# Fitting a helical minibinder to a PRC-barrel domain

The starting design is a 63-residue helical minibinder that rests two helices against a strand-rich surface. Its target is a PRC-barrel domain-containing protein from unclassified Candidatus Rokubacteria, possibly just one domain of that protein. All structures and changes in binding described here come from computation, not experiment.

Target sequence: MMVVDSGDTVVGNVTGFTFDGSQRVLPAVVLERNGQRVGLLVHPDRFEGSGPSLAYESLDCTGQAWLNGPFVTLILPGTIEGPGQTVYIPDLSATPGLVTAQSLLQMGRCFTFQFDVSPAVPALPLVDLDTVFTPPFRLK

Starting binder: HKKITEEEIVKVIKLIFKKVPDKEEAIKIGKNVIKLLVNNGYDDEESKELKKKGFKILEEDEN

Predicted complex (target, then binder):
Amino acid sequence: MMVVDSGDTVVGNVTGFTFDGSQRVLPAVVLERNGQRVGLLVHPDRFEGSGPSLAYESLDCTGQAWLNGPFVTLILPGTIEGPGQTVYIPDLSATPGLVTAQSLLQMGRCFTFQFDVSPAVPALPLVDLDTVFTPPFRLK
Amino acid sequence: HKKITEEEIVKVIKLIFKKVPDKEEAIKIGKNVIKLLVNNGYDDEESKELKKKGFKILEEDEN
Repeated sequence: MMVVDSGDTVVGNVTGFTFDGSQRVLPAVVLERNGQRVGLLVHPDRFEGSGPSLAYESLDCTGQAWLNGPFVTLILPGTIEGPGQTVYIPDLSATPGLVTAQSLLQMGRCFTFQFDVSPAVPALPLVDLDTVFTPPFRLK
Repeated sequence: HKKITEEEIVKVIKLIFKKVPDKEEAIKIGKNVIKLLVNNGYDDEESKELKKKGFKILEEDEN
């Protein structure tokens, strides 16, 4: 069983299912790109990542994005943000550290407040999903 | 590095509801943000209780 896009392009094999807040059952897939793996939930018209919000040292969610590194790496997480559904993954080659963030990006919205991310690693852009897949998505 | 306080979580929840008019969307955002703010590699009882309090406050502010 696999997820395909509108043109029958394979997104990935179904690894499981989860419920969203609307009682819908969502397929989970592992996407592989450039030797990197990320777990994604597939909605009928978009993707959802399991990773944490993107943290920024700027006030306006610009510049280097940061993720909570060790916690995120235990579950193949990816964070999806931005208008093209950019997948961000933790930089596992980086030494985790403390980052004092001043903004946070979640579901396309930038929130300005100060908080610590510890341990933090850089968030790396992996792929813009809208350049690869075209909804609607379906099981095949 | 210091742990986030309940008062700081309440401030962030208020900020989220002020900026996000759709209540269901605000709750989704808030749950992810609370997980990030409370999760510093610790899974102790204090952190678990703070996370539960944050989720409860988030659900109550919907109403």

Binder helix 1 sets V12, L15 and I16 against the target's aromatic strand residues F111 and F113. Helix 2 runs from a salt bridge between E25 and target R109, through I29 and V33, to L36 and L37 beside target F115.

Each mutant is compared with the parent, the best design so far. Residues belong to the binder unless marked as the target's.

## Mutant 1: H1N, L36F, N40L

H1 lies against target L98, D116 and S118, and N40 grazes the latter two. L36 contacts target N68 and F115. The mutant ranks far worse than the starting design. It has no reliable placement on the target, so the loss cannot be traced to a particular contact.

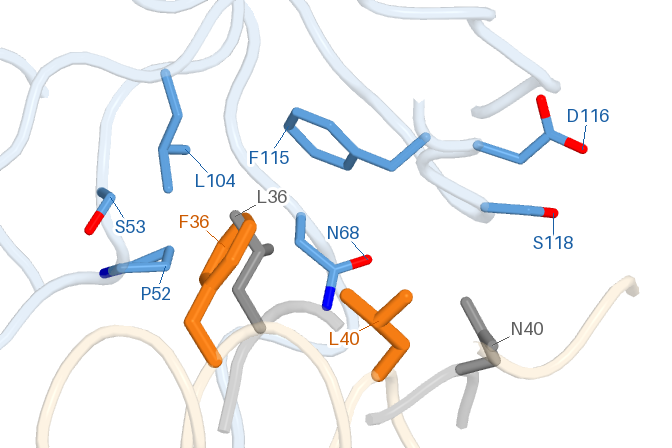
L36F and N40L near target N68, F115, D116 and S118, with old side chains gray, new ones orange and target residues blue. In every panel, a dashed line is a polar contact in that particular model; only those that persist from model to model count as bonds in the text.

## Mutant 2: H1N, N40L

The same two swaps beside target D116 and S118 now come without L36F. This is a poorer predicted binder than the parent. N1 only brushes the histidine's former partners, and L40 makes no lasting contact, suggesting a looser hold on this polar edge. The loss is smaller than in mutant 1, so L36F appears to add a cost in this particular combination.

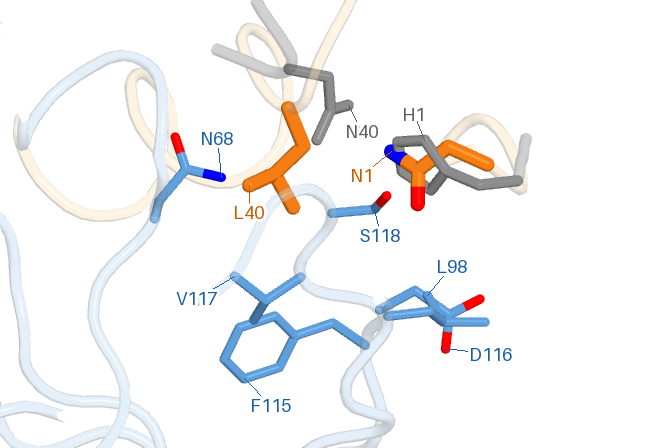
N40L and H1N with target L98, D116 and S118.

## Mutant 3: H1K, N39W

Lysine replaces the histidine beside target D116, and tryptophan replaces N39, which skims target N68. The pair is expected to reduce affinity greatly, and the binding mode becomes uncertain. Lysine may not reproduce the packing of histidine's flat ring, or tryptophan may be too large for the rim.

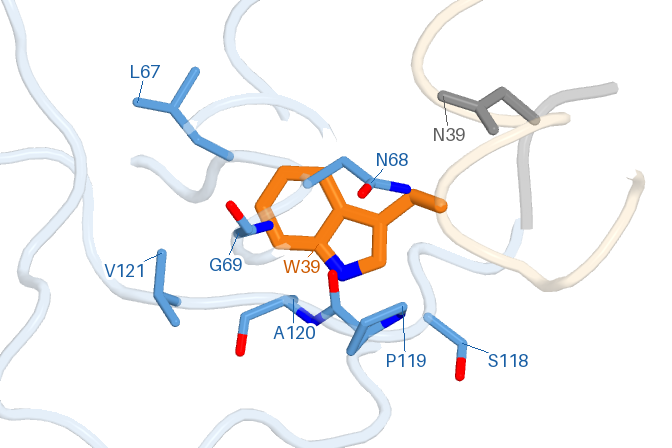
N39W near target N68, G69 and P119, overlaid on the parent's pose.

## Mutant 4: K28R, I29L

K28 touches target M107 and lies near the similarly charged target R46. I29 nestles among target Q106, M107 and F111. Conservative as they look, the swaps are predicted to destabilize the complex severely, leaving no dependable pose. Arginine retains the positive charge, while leucine moves a branch point and may fit the site less well.

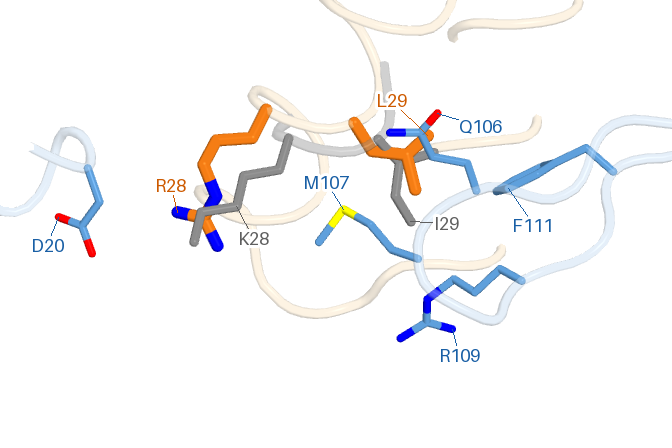
I29L and K28R with target Q106, M107, R109 and F111.

## Mutant 5: L15R, I29K

Both L15 and I29 press against target F111. With long, basic side chains in their place, the design ranks far worse and cannot be positioned with confidence. A likely reason is that charged groups lose favorable contact with water when buried around this ring.

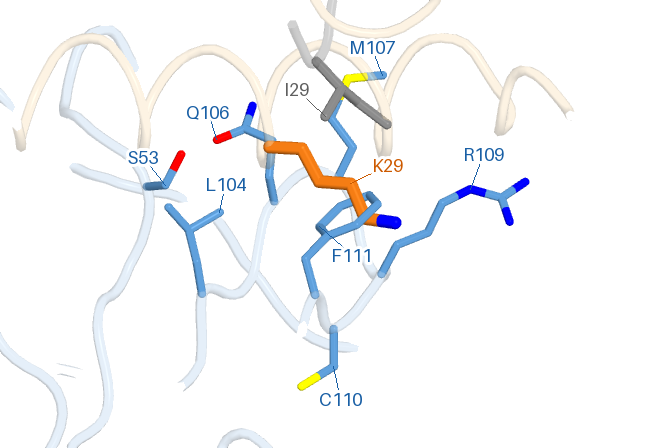
I29K near target Q106, M107 and F111, superimposed on the parent's pose.

## Mutant 6: V12Y, V33Y

V12 meets target F113, and V33 meets target L104. The double tyrosine mutant is a much poorer predicted binder, with an unresolved orientation. Spaces that suit valine may be too tight for aromatic rings, although either swap could be responsible.

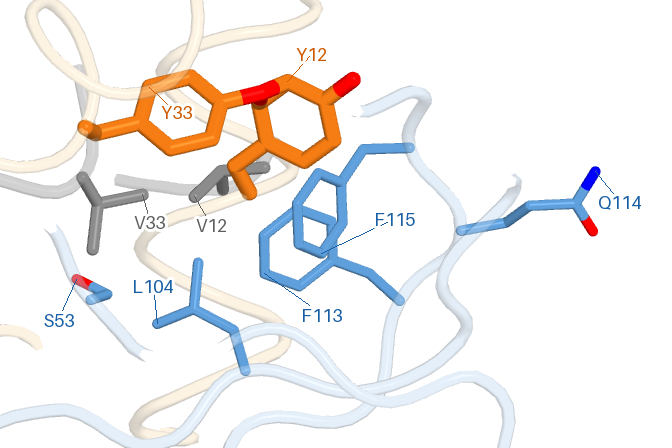
V33Y and V12Y near target L104 and F113, placed on the parent's pose.

## Mutant 7: E25K, K28N

E25 forms the salt bridge to target R109, while K28 sits by target M107 and R46. A large drop in affinity is expected, and no convincing complex emerges. Reversing the charge at 25 would turn attraction into repulsion, probably outweighing any relief from neutralizing position 28.

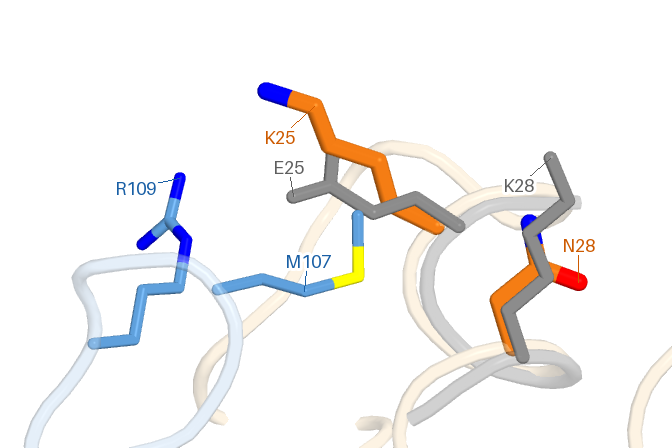
K28N and E25K with target M107 and R109.

## Mutant 8: E24K, N40Q, Y42G

E24 lightly touches target G21, N40 lightly touches target D116 and S118, and Y42 has no consistent partner. The mutant ranks about level with the parent, which is kept.

The longer Q40 hydrogen-bonds to target N68 and to the backbone of target D116 and S118, while K24 and G42 have no stable contacts. New hydrogen bonds need not bring a gain: they may merely replace bonds to water, or be offset by the other swaps.

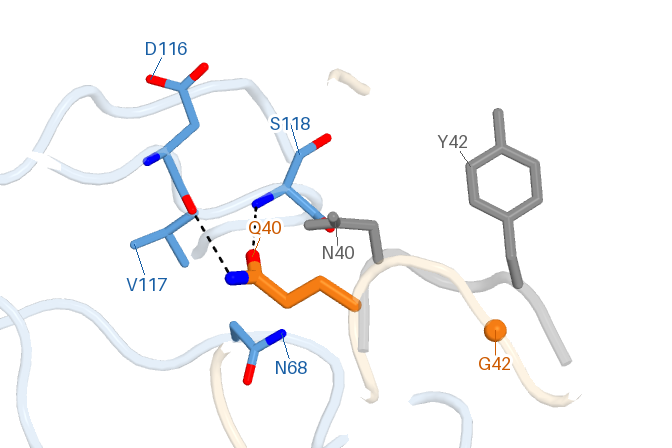
N40Q and Y42G with target N68, D116 and S118.

## Mutant 9: I16Q, P21Y, N32S

I16 rests on target F111, P21 grazes target R109, and N32 lies against target Q106. Together the swaps are predicted to be strongly destabilizing, and the pose is left in doubt. Glutamine brings a polar group to a nonpolar contact, and losing proline may also loosen the turn between the helices.

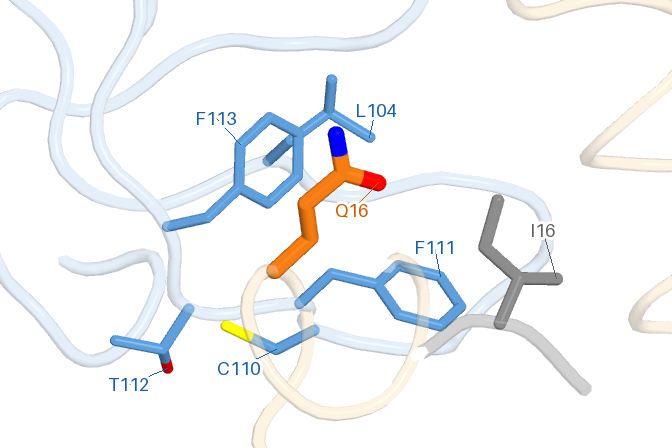
I16Q near target F111 and F113, shown in the parent's pose.

## Mutant 10: E25P, I29R, L37Y

These swaps alter the partner of target R109, the isoleucine beside target F111, and the leucine touching target F113 and F115. The result ranks far below the parent, with no trustworthy arrangement. Loss of the salt bridge, a buried charge and crowding by tyrosine are all plausible causes.

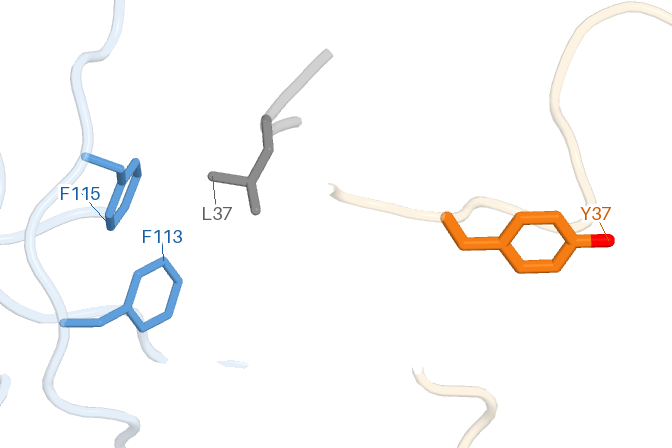
L37Y beside target F113 and F115, overlaid on the parent's pose.

## Mutant 11: E25V, L37F

Valine replaces the acid paired with target R109, and phenylalanine replaces the leucine against target F113 and F115. Affinity is expected to fall sharply, and the placement is unreliable. Valine cannot form the salt bridge, and a ring at 37 may not fit beside the target's own rings.

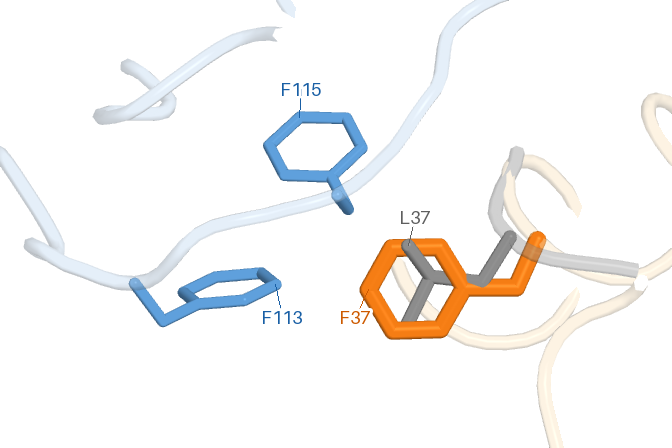
L37F with target F113 and F115.

## Mutant 12: V12I, L37F, N39L

V12 and L37 both contact target F113, while N39 sits at the fringe near target N68. This is a far poorer predicted binder, without a well-defined pose. Because E25 is intact here, suspicion of extra bulk around target F113 grows, though L37F is still not tested alone.

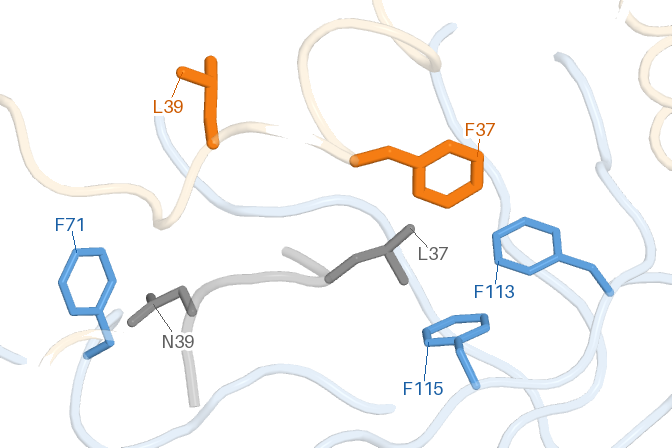
L37F and N39L near target F71, F113 and F115, set on the parent's pose.

## Mutant 13: K19E, L36F, N39E

K19 touches target F111 and hydrogen-bonds to the backbone of target C110, while its own backbone bonds to target R109. L36 contacts target N68 and F115, and N39 skims target N68. The combination is predicted to stabilize the complex and becomes the parent.

F36 keeps leucine's partners and also reaches target P52, S53, A55, L104 and V117, apparently filling a broad pocket. E19 loses the bond to target C110 but retains the other contacts, and its charge may suit target R109. E39 just brushes target F71, and the unchanged I29 now touches target R109.

The pocket is an attractive explanation, but L36F was also part of mutant 1. Its value seems to depend on the accompanying residues, and no single swap can take the credit.

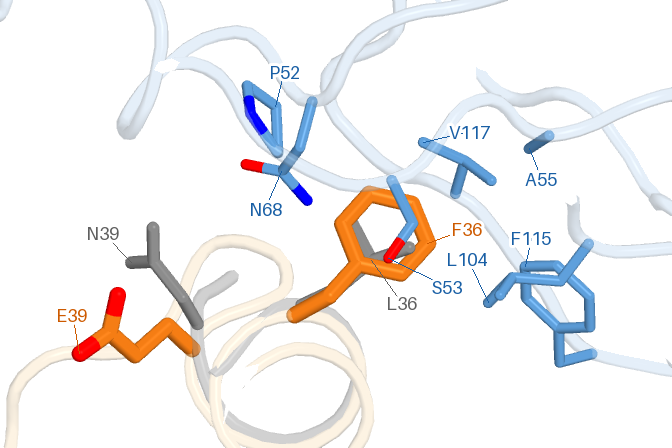
L36F and N39E with target P52, S53, A55, N68, L104, F115 and V117.

## Mutant 14: V12F, E25F, L37I

V12 and L37 flank target F113, and E25 pairs with target R109. Against the new parent, the mutant ranks much worse and lacks a credible binding mode. It again combines loss of the salt bridge with reshaping around target F113, and either could be costly.

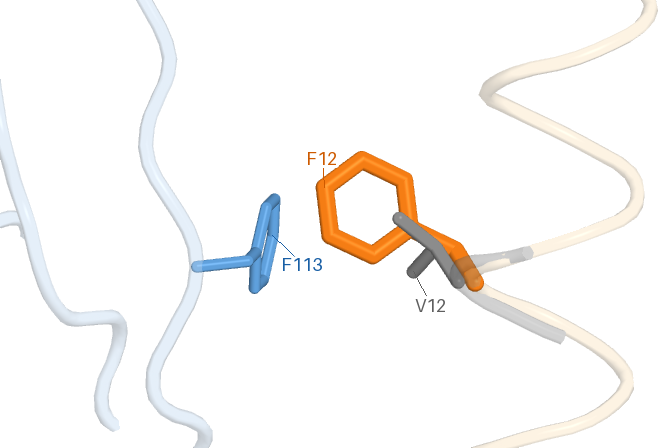
V12F beside target F113, superimposed on the parent's pose.

## Mutant 15: V12A, S47A

V12 contacts target F113, whereas S47 in helix 3 has no regular target partner. The swaps are expected to reduce affinity. A12 still reaches the ring and A47 remains off the interface, so the likeliest cause is that alanine covers less of target F113, though an effect within the binder is possible.

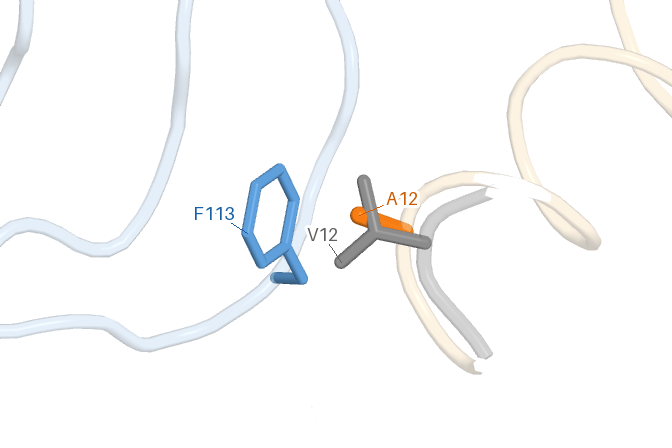
V12A with target F113.

## Mutant 16: E19I, N32L, F36H

E19 lies by target R109 and F111, N32 touches target Q106, and F36 occupies the pocket lined by target L104, F115 and V117. The model predicts severe destabilization and settles on no clear pose. Histidine is smaller and more polar than phenylalanine and may suit that lining poorly. Losing the acid at 19 could also contribute.

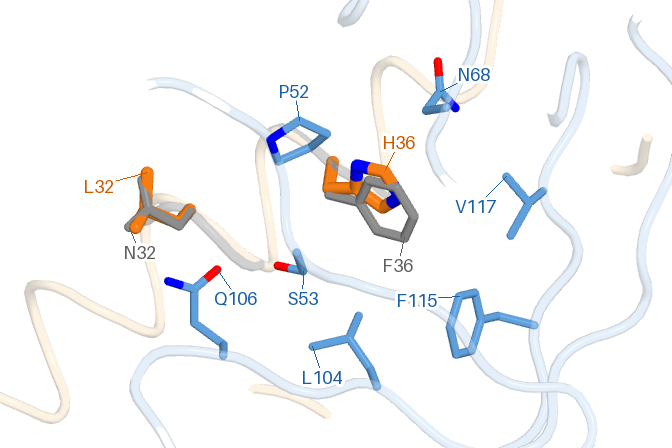
F36H and N32L near target L104, Q106, F115 and V117, placed on the parent's pose.

## Mutant 17: V20W, N32S, G41L

V20 tucks against target R109 and F111, N32 meets target Q106, and G41 grazes target P70, S118 and P119. The mutant is a much poorer predicted binder, of uncertain placement. Both enlargements fall in binder loops, where tryptophan may clash and leucine may disfavor a backbone shape open to glycine.

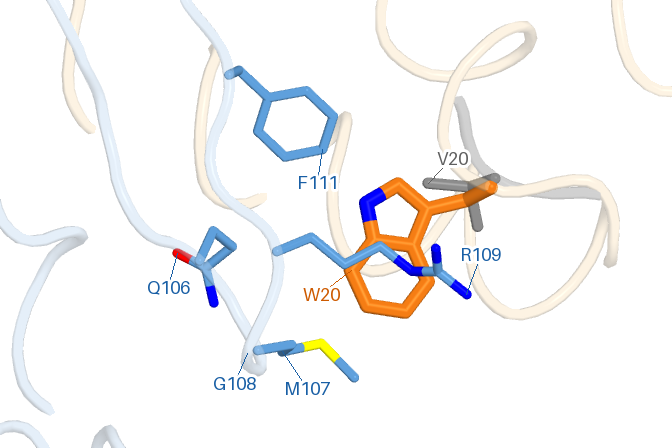
V20W near target R109 and F111, shown in the parent's pose.

## Mutant 18: K28L, L37G, E39F

K28 leans on target M107, L37 on target F113 and F115, and E39 only faintly on target F71. This design ranks far worse, and its pose is not dependable. Glycine removes the side chain serving those first two rings and tends to weaken helices, making it the leading suspect.

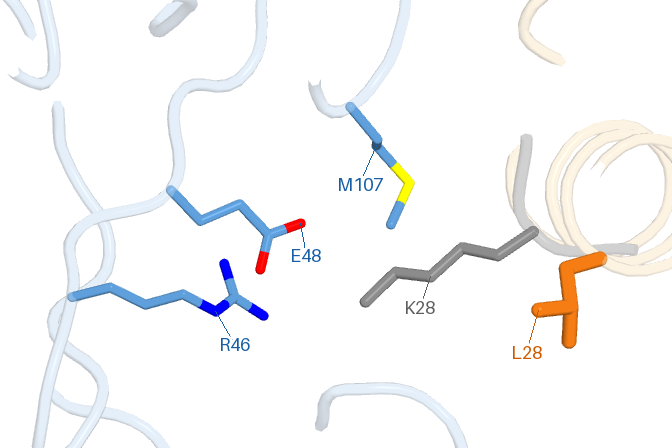
K28L near target R46, E48 and M107, overlaid on the parent's pose.

## Mutant 19: K28E, N32P

K28 contacts target M107, and N32 contacts target Q106. The pair is expected to enhance affinity and is carried forward.

E28 and P32 keep the same partners, so the contacts do not explain the gain. Glutamate may suit the neighborhood of target R46, although no salt bridge appears. Proline usually disrupts helices but is accommodated here, and whether it helps cannot be separated from K28E.

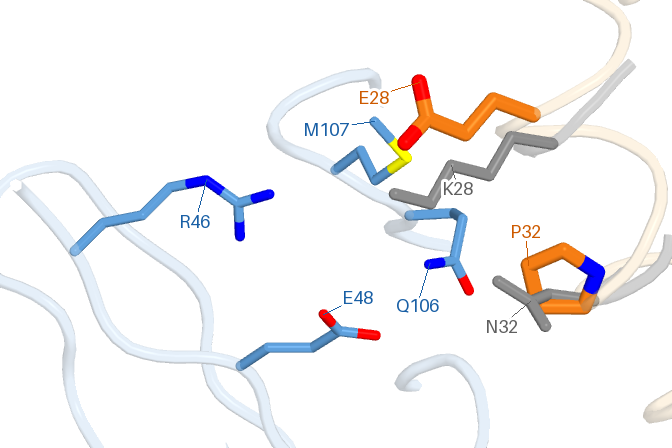
N32P and K28E with target R46, Q106 and M107.

## The resulting design

Mutant 19 is the best design overall, carrying K19E, K28E, N32P, L36F and N39E. It ranks far better than the start, and its interface is predicted with confidence. In this model, N40 hydrogen-bonds to the backbone of target D116 and S118, and G41 makes a backbone-to-backbone bond with target S118.

Final binder: HKKITEEEIVKVIKLIFKEVPDKEEAIEIGKPVIKFLVENGYDDEESKELKKKGFKILEEDEN

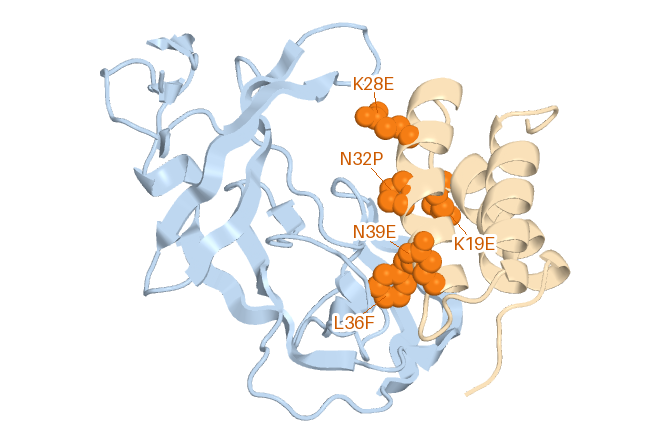
The final complex, with the target pale blue, the binder pale orange and side chains that differ from the start as orange spheres.

## What this target wants

The predictions favor a closely fitted nonpolar face over target L104, F111, F113 and F115. Binder V12, L15, I16, V20, I29, V33 and L37 supply it with medium-sized aliphatic side chains. Position 36 can present phenylalanine to the broad pocket by target P52 and V117, at least alongside E19 and E39.

Around that core, they favor E25 paired with target R109, acids at 19 and 28, and proline at 32 in company with E28. At the edge near target D116 and S118, they favor H1, an amide side chain at 40 and glycine at 41.

The changes to avoid, on these predictions, are charged or polar groups around target F111, larger or smaller residues at 12 and 37, and loss of the acid at 25. Since every mutant combines several swaps, these preferences are inferences about a pattern and remain less certain for any single position.